The target is a toxin-antitoxin system protein from Burkholderiaceae, or possibly one domain of it: MDINKQVAALTASELQTAGASQATAIAVSVVLRHLRSPELAKLLSSAFENHQAVMLQTPWPDPMLQAFESTRRFLEGAAQAELPGSQEAPGTPGA

The starting design is a 94-residue minibinder: SRLAELKTLLAALQIIYATSDANRKEVKSNSEDLIKDIEENIKVADGKDRKAHEKLLKKAEQSLKEQLFIFKIIGRRLTKIINAVKKMIKREEN

The two are predicted to dock like this:
Amino acid sequence: MDINKQVAALTASELQTAGASQATAIAVSVVLRHLRSPELAKLLSSAFENHQAVMLQTPWPDPMLQAFESTRRFLEGAAQAELPGSQEAPGTPGA
Amino acid sequence: SRLAELKTLLAALQIIYATSDANRKEVKSNSEDLIKDIEENIKVADGKDRKAHEKLLKKAEQSLKEQLFIFKIIGRRLTKIINAVKKMIKREEN
């Protein structure tokens, strides 16, 4: 019966999206760490907070919310590496 | 050297964006083909089989909508980061 293959194909697409999202988050975290920009870290946090407020107006399934929050915290942690690590303290304004 | 670093990071961000967008396109295409296949099953099914396929269709459509929304958020955030880095490059060039 072909319905079981269709369910498997749906699951595969969901796994592809999750894997692509995680790979993107890892790649972006490397870039954010090398940018060493506290200004960008603040903009990133503000953007997530604004989007989260919009999301509360539309119910998301719990697994989707959890994946979004996990990705958010991973990216914010990478951007905040300049805060706990302090290696991004720039010698010039606006860096 | 800072200018060169920023240009390298901008190029990396543009590759990350293109890779994410390629994944979005592949997911969209494969899911649309899947939805079309389910719709064909509905056309020829009857009774309980038709209801099972109709339930799967709704689930597949909902799942695609959620997946495309995830890629949309990623794309929007990457665009903001890319634009911020472009501004940093302009400041370094001045």

The site is largely helical. It includes a nonpolar patch around target Val7 and Leu10, a polar stretch formed by Ser13, Glu14, Gln16 and Thr17, and further hydrophobic surfaces around Val31 and Leu35, Leu40 and Ala47, and Trp60 and Met64. The binder lays its first and second helices against these surfaces.

Each variant below is made from the running best, initially the starting design, and compared with it. All structures and outcomes are computed predictions, and none has been tested by experiment.

The Gln67 to Met variant is predicted to bind the target about as well as the running best. Gln67, on the binder's second helix, hydrogen-bonds to target Ser13 and Thr17 and lies against them and Glu14. Methionine keeps the packing without the hydrogen bonds, which suggests that these bonds bring little net benefit. Gln67 stays.

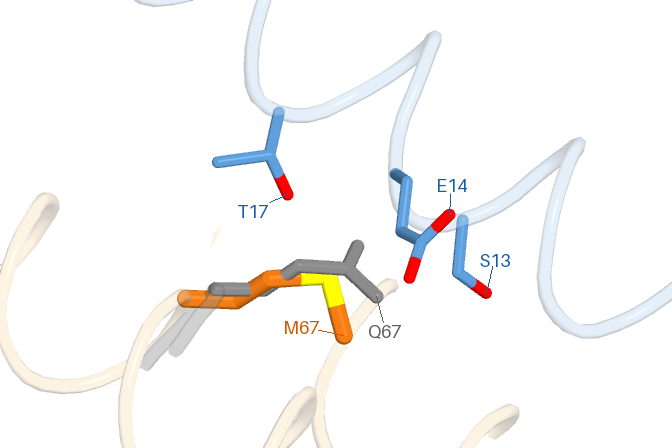
Binder Gln67 to Met beside target Ser13, Glu14 and Thr17, with the old side chain gray, the new one orange and target residues blue. The close-ups each come from a single predicted structure, whose polar contacts are dashed; the discussion ignores those that don't recur across predictions.

When Arg2 to Leu is introduced into the running best, predicted binding is weakened. At the start of the first helix, arginine donates a hydrogen bond to the backbone of target Leu35. Leucine, shorter and nonpolar, finds no lasting contact, and the second helix also loses some packing against target Leu40, His51 and Trp60. Arg2 may help hold the binder in register, and it is kept.

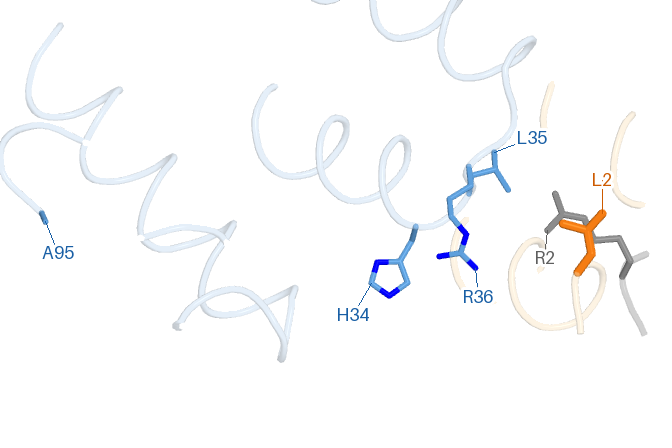
Binder Arg2 to Leu, with target His34, Leu35 and Arg36.

With Ala60 changed to Trp, the complex is expected to form far less readily. The alanine's methyl group, on the second helix, rests against target Leu10. With tryptophan, the binder cannot be placed reliably on the target, so there are no new contacts to interpret. The large indole ring probably does not fit here, and Ala60 stays.

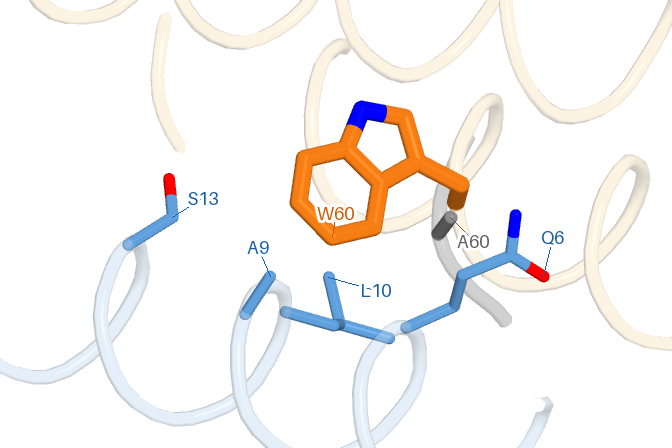
Binder Ala60 to Trp, with target Gln6, Ala9, Leu10 and Ser13.

The target is predicted to associate with the Gln67 to Asn variant about as readily as with the running best. The shorter amide still hydrogen-bonds to target Thr17 but no longer reaches Ser13 or Glu14, and binder Ala60 slips off target Leu10. Glutamine's full reach appears dispensable, though shortening it offers no advantage and is not adopted.

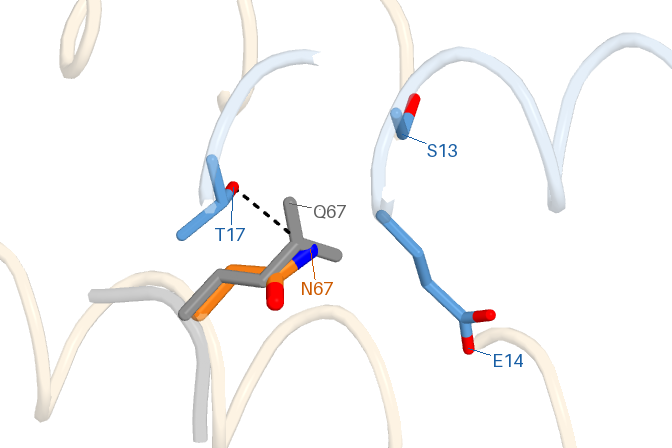
Binder Gln67 to Asn, with target Ser13, Glu14 and Thr17.

The Gln67 to His variant's modelled grip on the target is looser than before. Histidine keeps the packing and the hydrogen bond to target Ser13 but drops the bond to Thr17, a loss that methionine tolerates. Elsewhere, binder Ser31 gains a bond to target Ser13, while binder Asn23, Ala60 and Ser63 lose interactions with target Gln16, Leu10 and Glu14, respectively. The rigid ring may be unsettling its surroundings, and glutamine is retained.

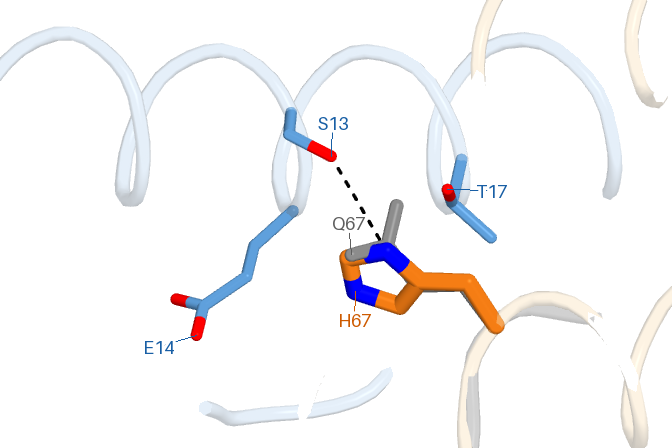
Binder Gln67 to His, with target Ser13, Glu14 and Thr17.

The Glu66 to Val variant is expected to bind about as avidly as the running best. This second-helix glutamate leans on target Pro61 and Met64, whereas valine meets Trp60 and Met64. Binder Ile81 also loses touch with target Leu40. Trading one packing partner for another seems to be an even exchange, and Glu66 remains.

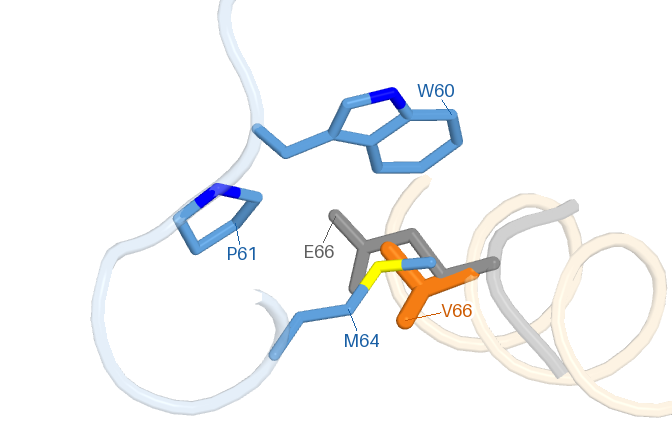
Binder Glu66 to Val, with target Trp60, Pro61 and Met64.

When Arg77 to Ile is introduced, predicted binding is greatly improved. Arginine, on the second helix, hydrogen-bonds to the backbone of target Ala47 and lies along Ala47 and His51. Isoleucine instead settles against target Leu44 and Phe48, and binder Glu66, Phe69 and Lys80 gain contacts with target Trp60, Met55 and Ala47, respectively. A branched hydrocarbon probably suits this spot because it covers nonpolar surface without the cost of drawing a charge out of water. This variant becomes the running best.

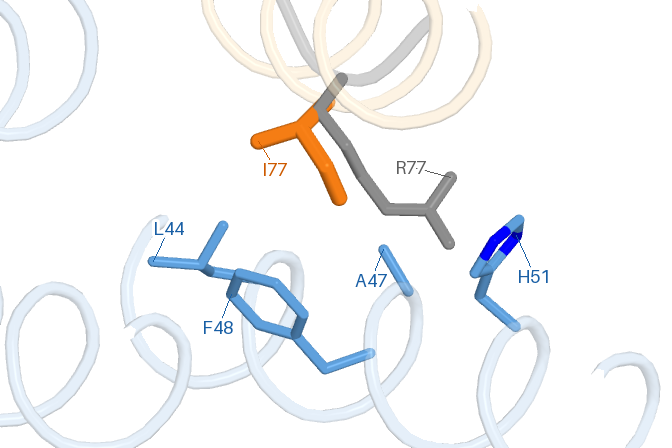
Binder Arg77 to Ile, with target Leu44, Ala47, Phe48 and His51.

With Asp37 changed to Glu, the complex is expected to form about as readily as before. Either acid on the first helix only grazes target Met1 and Gln6. The extra methylene keeps the charge and finds no firmer contact, and the substitution is not carried forward.

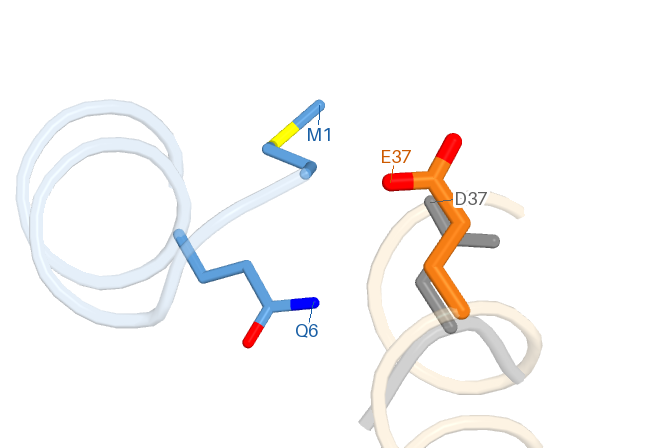
Binder Asp37 to Glu, with target Met1 and Gln6.

The target is predicted to associate with the Leu56 to Met variant about as readily as with the running best. On the second helix, leucine touches target Ile3, Gln6 and Val7, while methionine shifts to Gln6, Val7 and Leu10. Binder Asp37 gains contact with target Met1, and binder Asn41 loses its hydrogen bond to target Gln6. Either hydrophobic side chain seems adequate, and Leu56 stays.

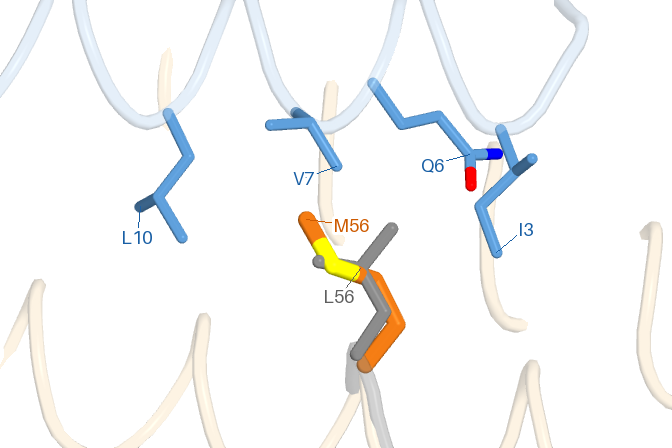
Binder Leu56 to Met, with target Ile3, Gln6, Val7 and Leu10.

The Leu9 to Tyr variant's computed grip is essentially no tighter or looser than before. Tyrosine on the first helix covers the same target residues as leucine, namely Val31, His34 and Leu35, although binder Val85 loses contact with the last of these. The surface apparently has room for a ring without rewarding it, so Leu9 is kept.

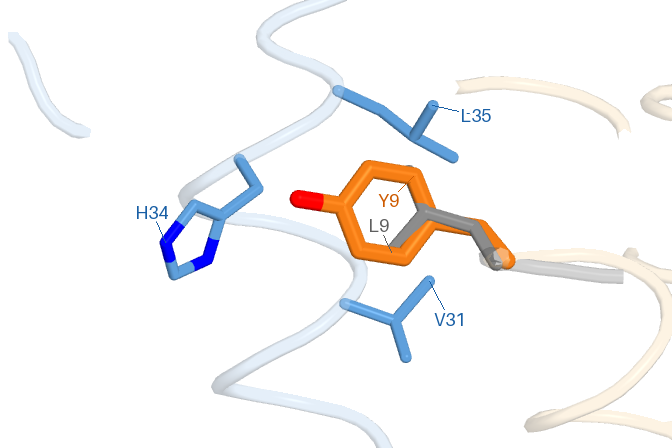
Binder Leu9 to Tyr, with target Val31, His34 and Leu35.

The Phe69 to Leu variant is predicted to bind less avidly than the running best. From the second helix, phenylalanine spans target Met55, Trp60 and Met64, whereas leucine reaches only Trp60. That tryptophan also gains contact with binder Ile73 and loses it with Glu66. Both side chains are hydrophobic, so the ring's breadth probably matters, perhaps along with the favorable way aromatic rings meet methionine sulfur. Phe69 stays.

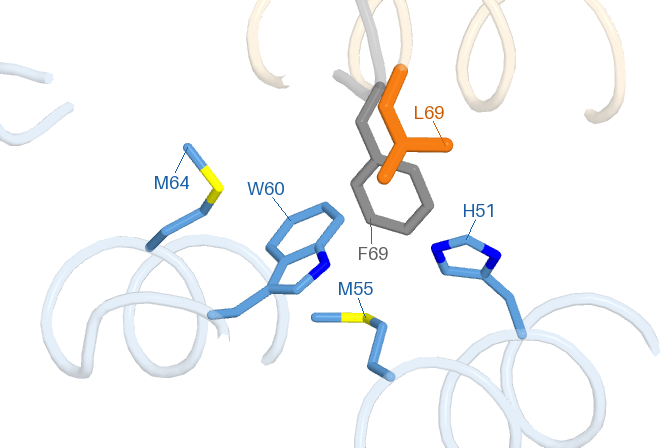
Binder Phe69 to Leu, with target His51, Met55, Trp60 and Met64.

When Leu78 to Lys is introduced, predicted binding is weakened. This second-helix leucine only brushes target Thr24 and Val28. Lysine makes no persistent contact, although binder Ile16, Tyr17 and Met88 gain packing against target Thr24, Val28 and Leu35, respectively. The contacts do not explain the decline, but a charge may be costly in a partly buried position. Leu78 is retained.

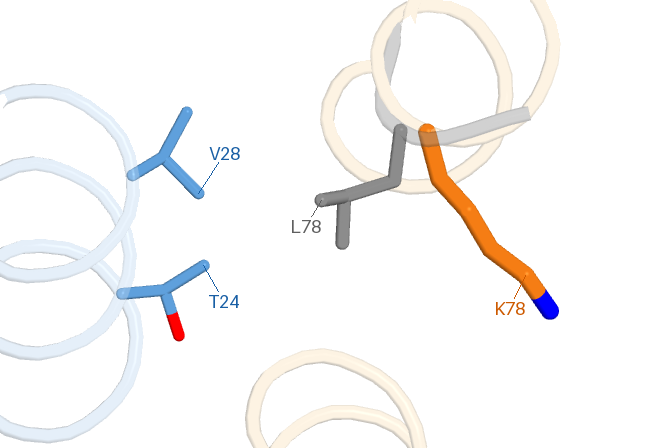
Binder Leu78 to Lys, with target Thr24 and Val28.

With Gln67 changed to Arg, the complex is expected to form about as readily as before. Arginine keeps the packing along target Ser13, Glu14 and Thr17, and hydrogen-bonds to the side chain and backbone of Ser13 but not to Thr17. Binder Ser31 gains a bond to target Ser13, while binder Asn23, Ile38 and Phe71 lose interactions with target Gln16, Gln6 and Ala20. Flexibility may let arginine adapt where histidine cannot, but Gln67 stays.

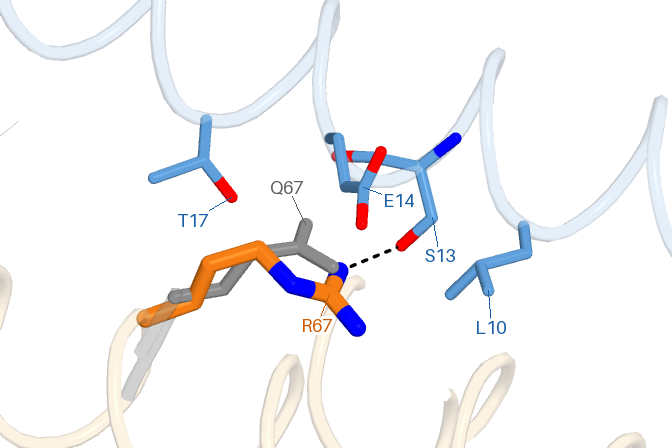
Binder Gln67 to Arg, with target Leu10, Ser13, Glu14 and Thr17.

The target is predicted to associate with the Phe71 to His variant about as readily as with the running best. Phenylalanine on the second helix rests against target Thr17 and Ala20, while histidine hydrogen-bonds to Thr17 instead. Binder Ser63 and Lys65 gain packing against target Glu14 and Trp60. These gains may offset the lost nonpolar contact, and Phe71 remains.

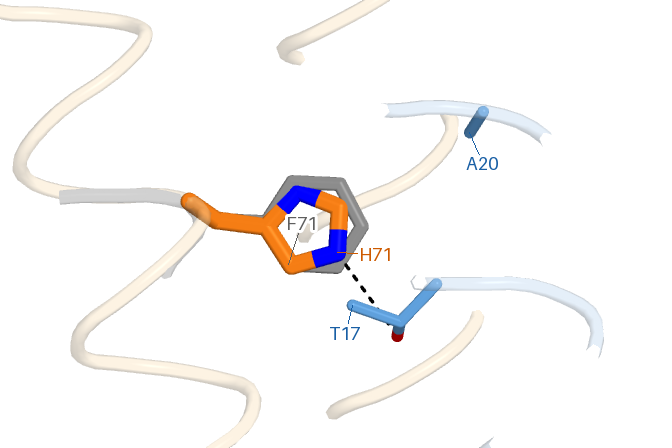
Binder Phe71 to His, with target Thr17 and Ala20.

The Arg76 to Ser variant's modelled grip on the target is tighter than before. Next to Ile77 on the second helix, the long arginine makes only glancing contact with target His51, whereas serine forms a hydrogen bond to it. A short side chain probably places its hydroxyl at a suitable distance from the imidazole ring, with little flexibility to lose on binding. Ser76 joins Ile77 in the running best.

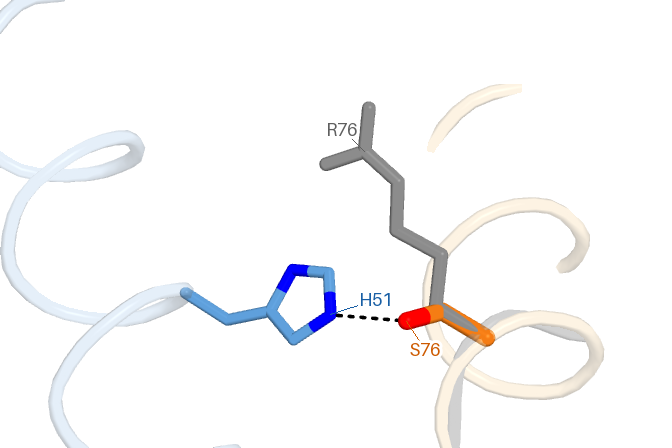
Binder Arg76 to Ser, with target His51.

The Ala60 to Thr variant is expected to bind about as well as the running best. In this background alanine only skims target Leu10, and threonine does the same. Taken with the tryptophan result, this suggests room for a modest increase in size but not for a bulky ring. Ala60 is kept.

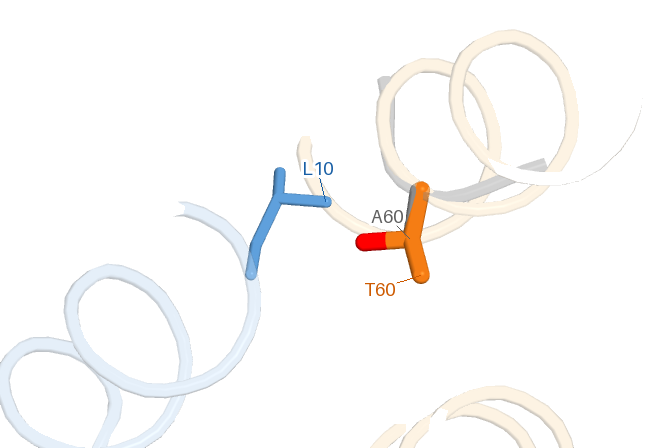
Binder Ala60 to Thr, with target Leu10.

When Lys59 to Met is introduced, predicted binding is left essentially unchanged. Lysine on the second helix now sits at the fringe of target Leu10, and methionine makes equally faint contact. Removing a charge near a nonpolar residue seems to achieve little unless closer packing follows, and Lys59 stays.

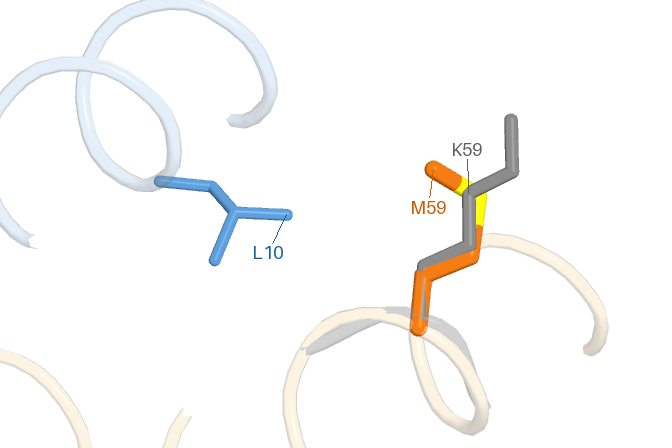
Binder Lys59 to Met, with target Leu10.

With Leu34 changed to Thr, the complex is expected to form about as readily as before. Leucine on the first helix covers target Gln6, Ala9 and Leu10, and the smaller threonine gives up Ala9. Binder Leu56 and Ala60 gain contact with target Leu10, and binder Gln67 exchanges its bond to target Ser13 for one to the Glu14 backbone. The neighbors appear to compensate, and Leu34 remains.

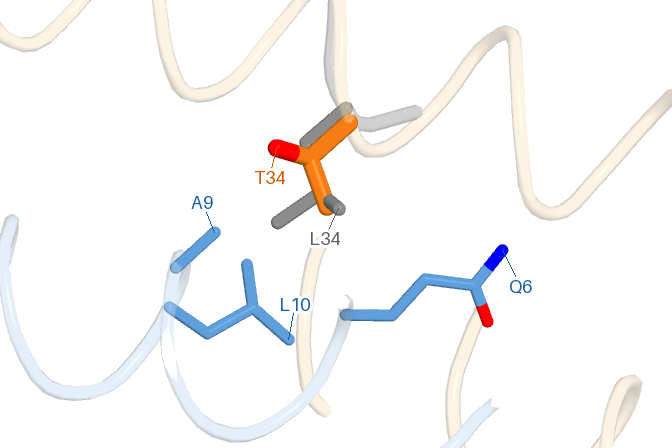
Binder Leu34 to Thr, with target Gln6, Ala9 and Leu10.

The best design overall carries Arg76 to Ser and Arg77 to Ile, and is predicted to bind far better than the starting design: SRLAELKTLLAALQIIYATSDANRKEVKSNSEDLIKDIEENIKVADGKDRKAHEKLLKKAEQSLKEQLFIFKIIGSILTKIINAVKKMIKREEN

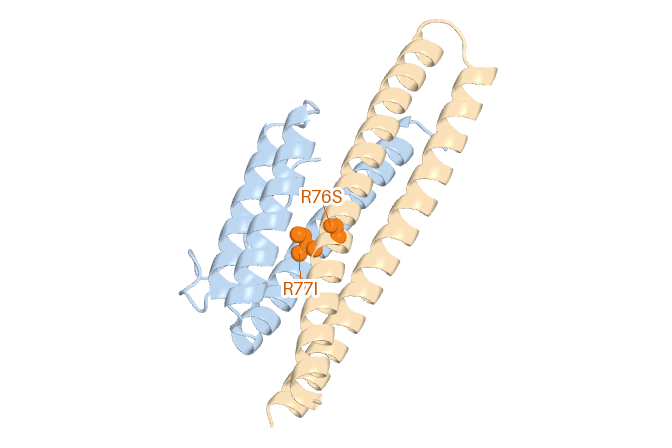
The whole final complex, with the target pale blue, the binder pale orange, and binder Ser76 and Ile77 as orange spheres.

Against this target, the predictions favor a second helix that fits the hydrophobic surfaces closely. Binder position 77 does best with a branched nonpolar side chain against target Leu44, Ala47 and Phe48, and position 69 with a broad aromatic ring across target Met55, Trp60 and Met64. Polar groups are favored where their reach suits a partner: a short hydroxyl at binder position 76 for target His51, and arginine at binder position 2 for the backbone of target His34 and Leu35.

Other parts of the modelled interface are more permissive. Binder positions 9, 34, 56, 66 and 71 all touch the target, yet each accepts the alternative tried. Binder position 67, facing target Ser13 and Thr17, takes glutamine, asparagine, methionine or arginine about equally, so a hydrogen bond seen in a structure is not necessarily one that binding depends on.

The predictions argue against great bulk at binder position 60, histidine at 67, leucine in place of Arg2 or Phe69, and lysine at 78, where the nonpolar leucine is preferred even though it scarcely meets the target.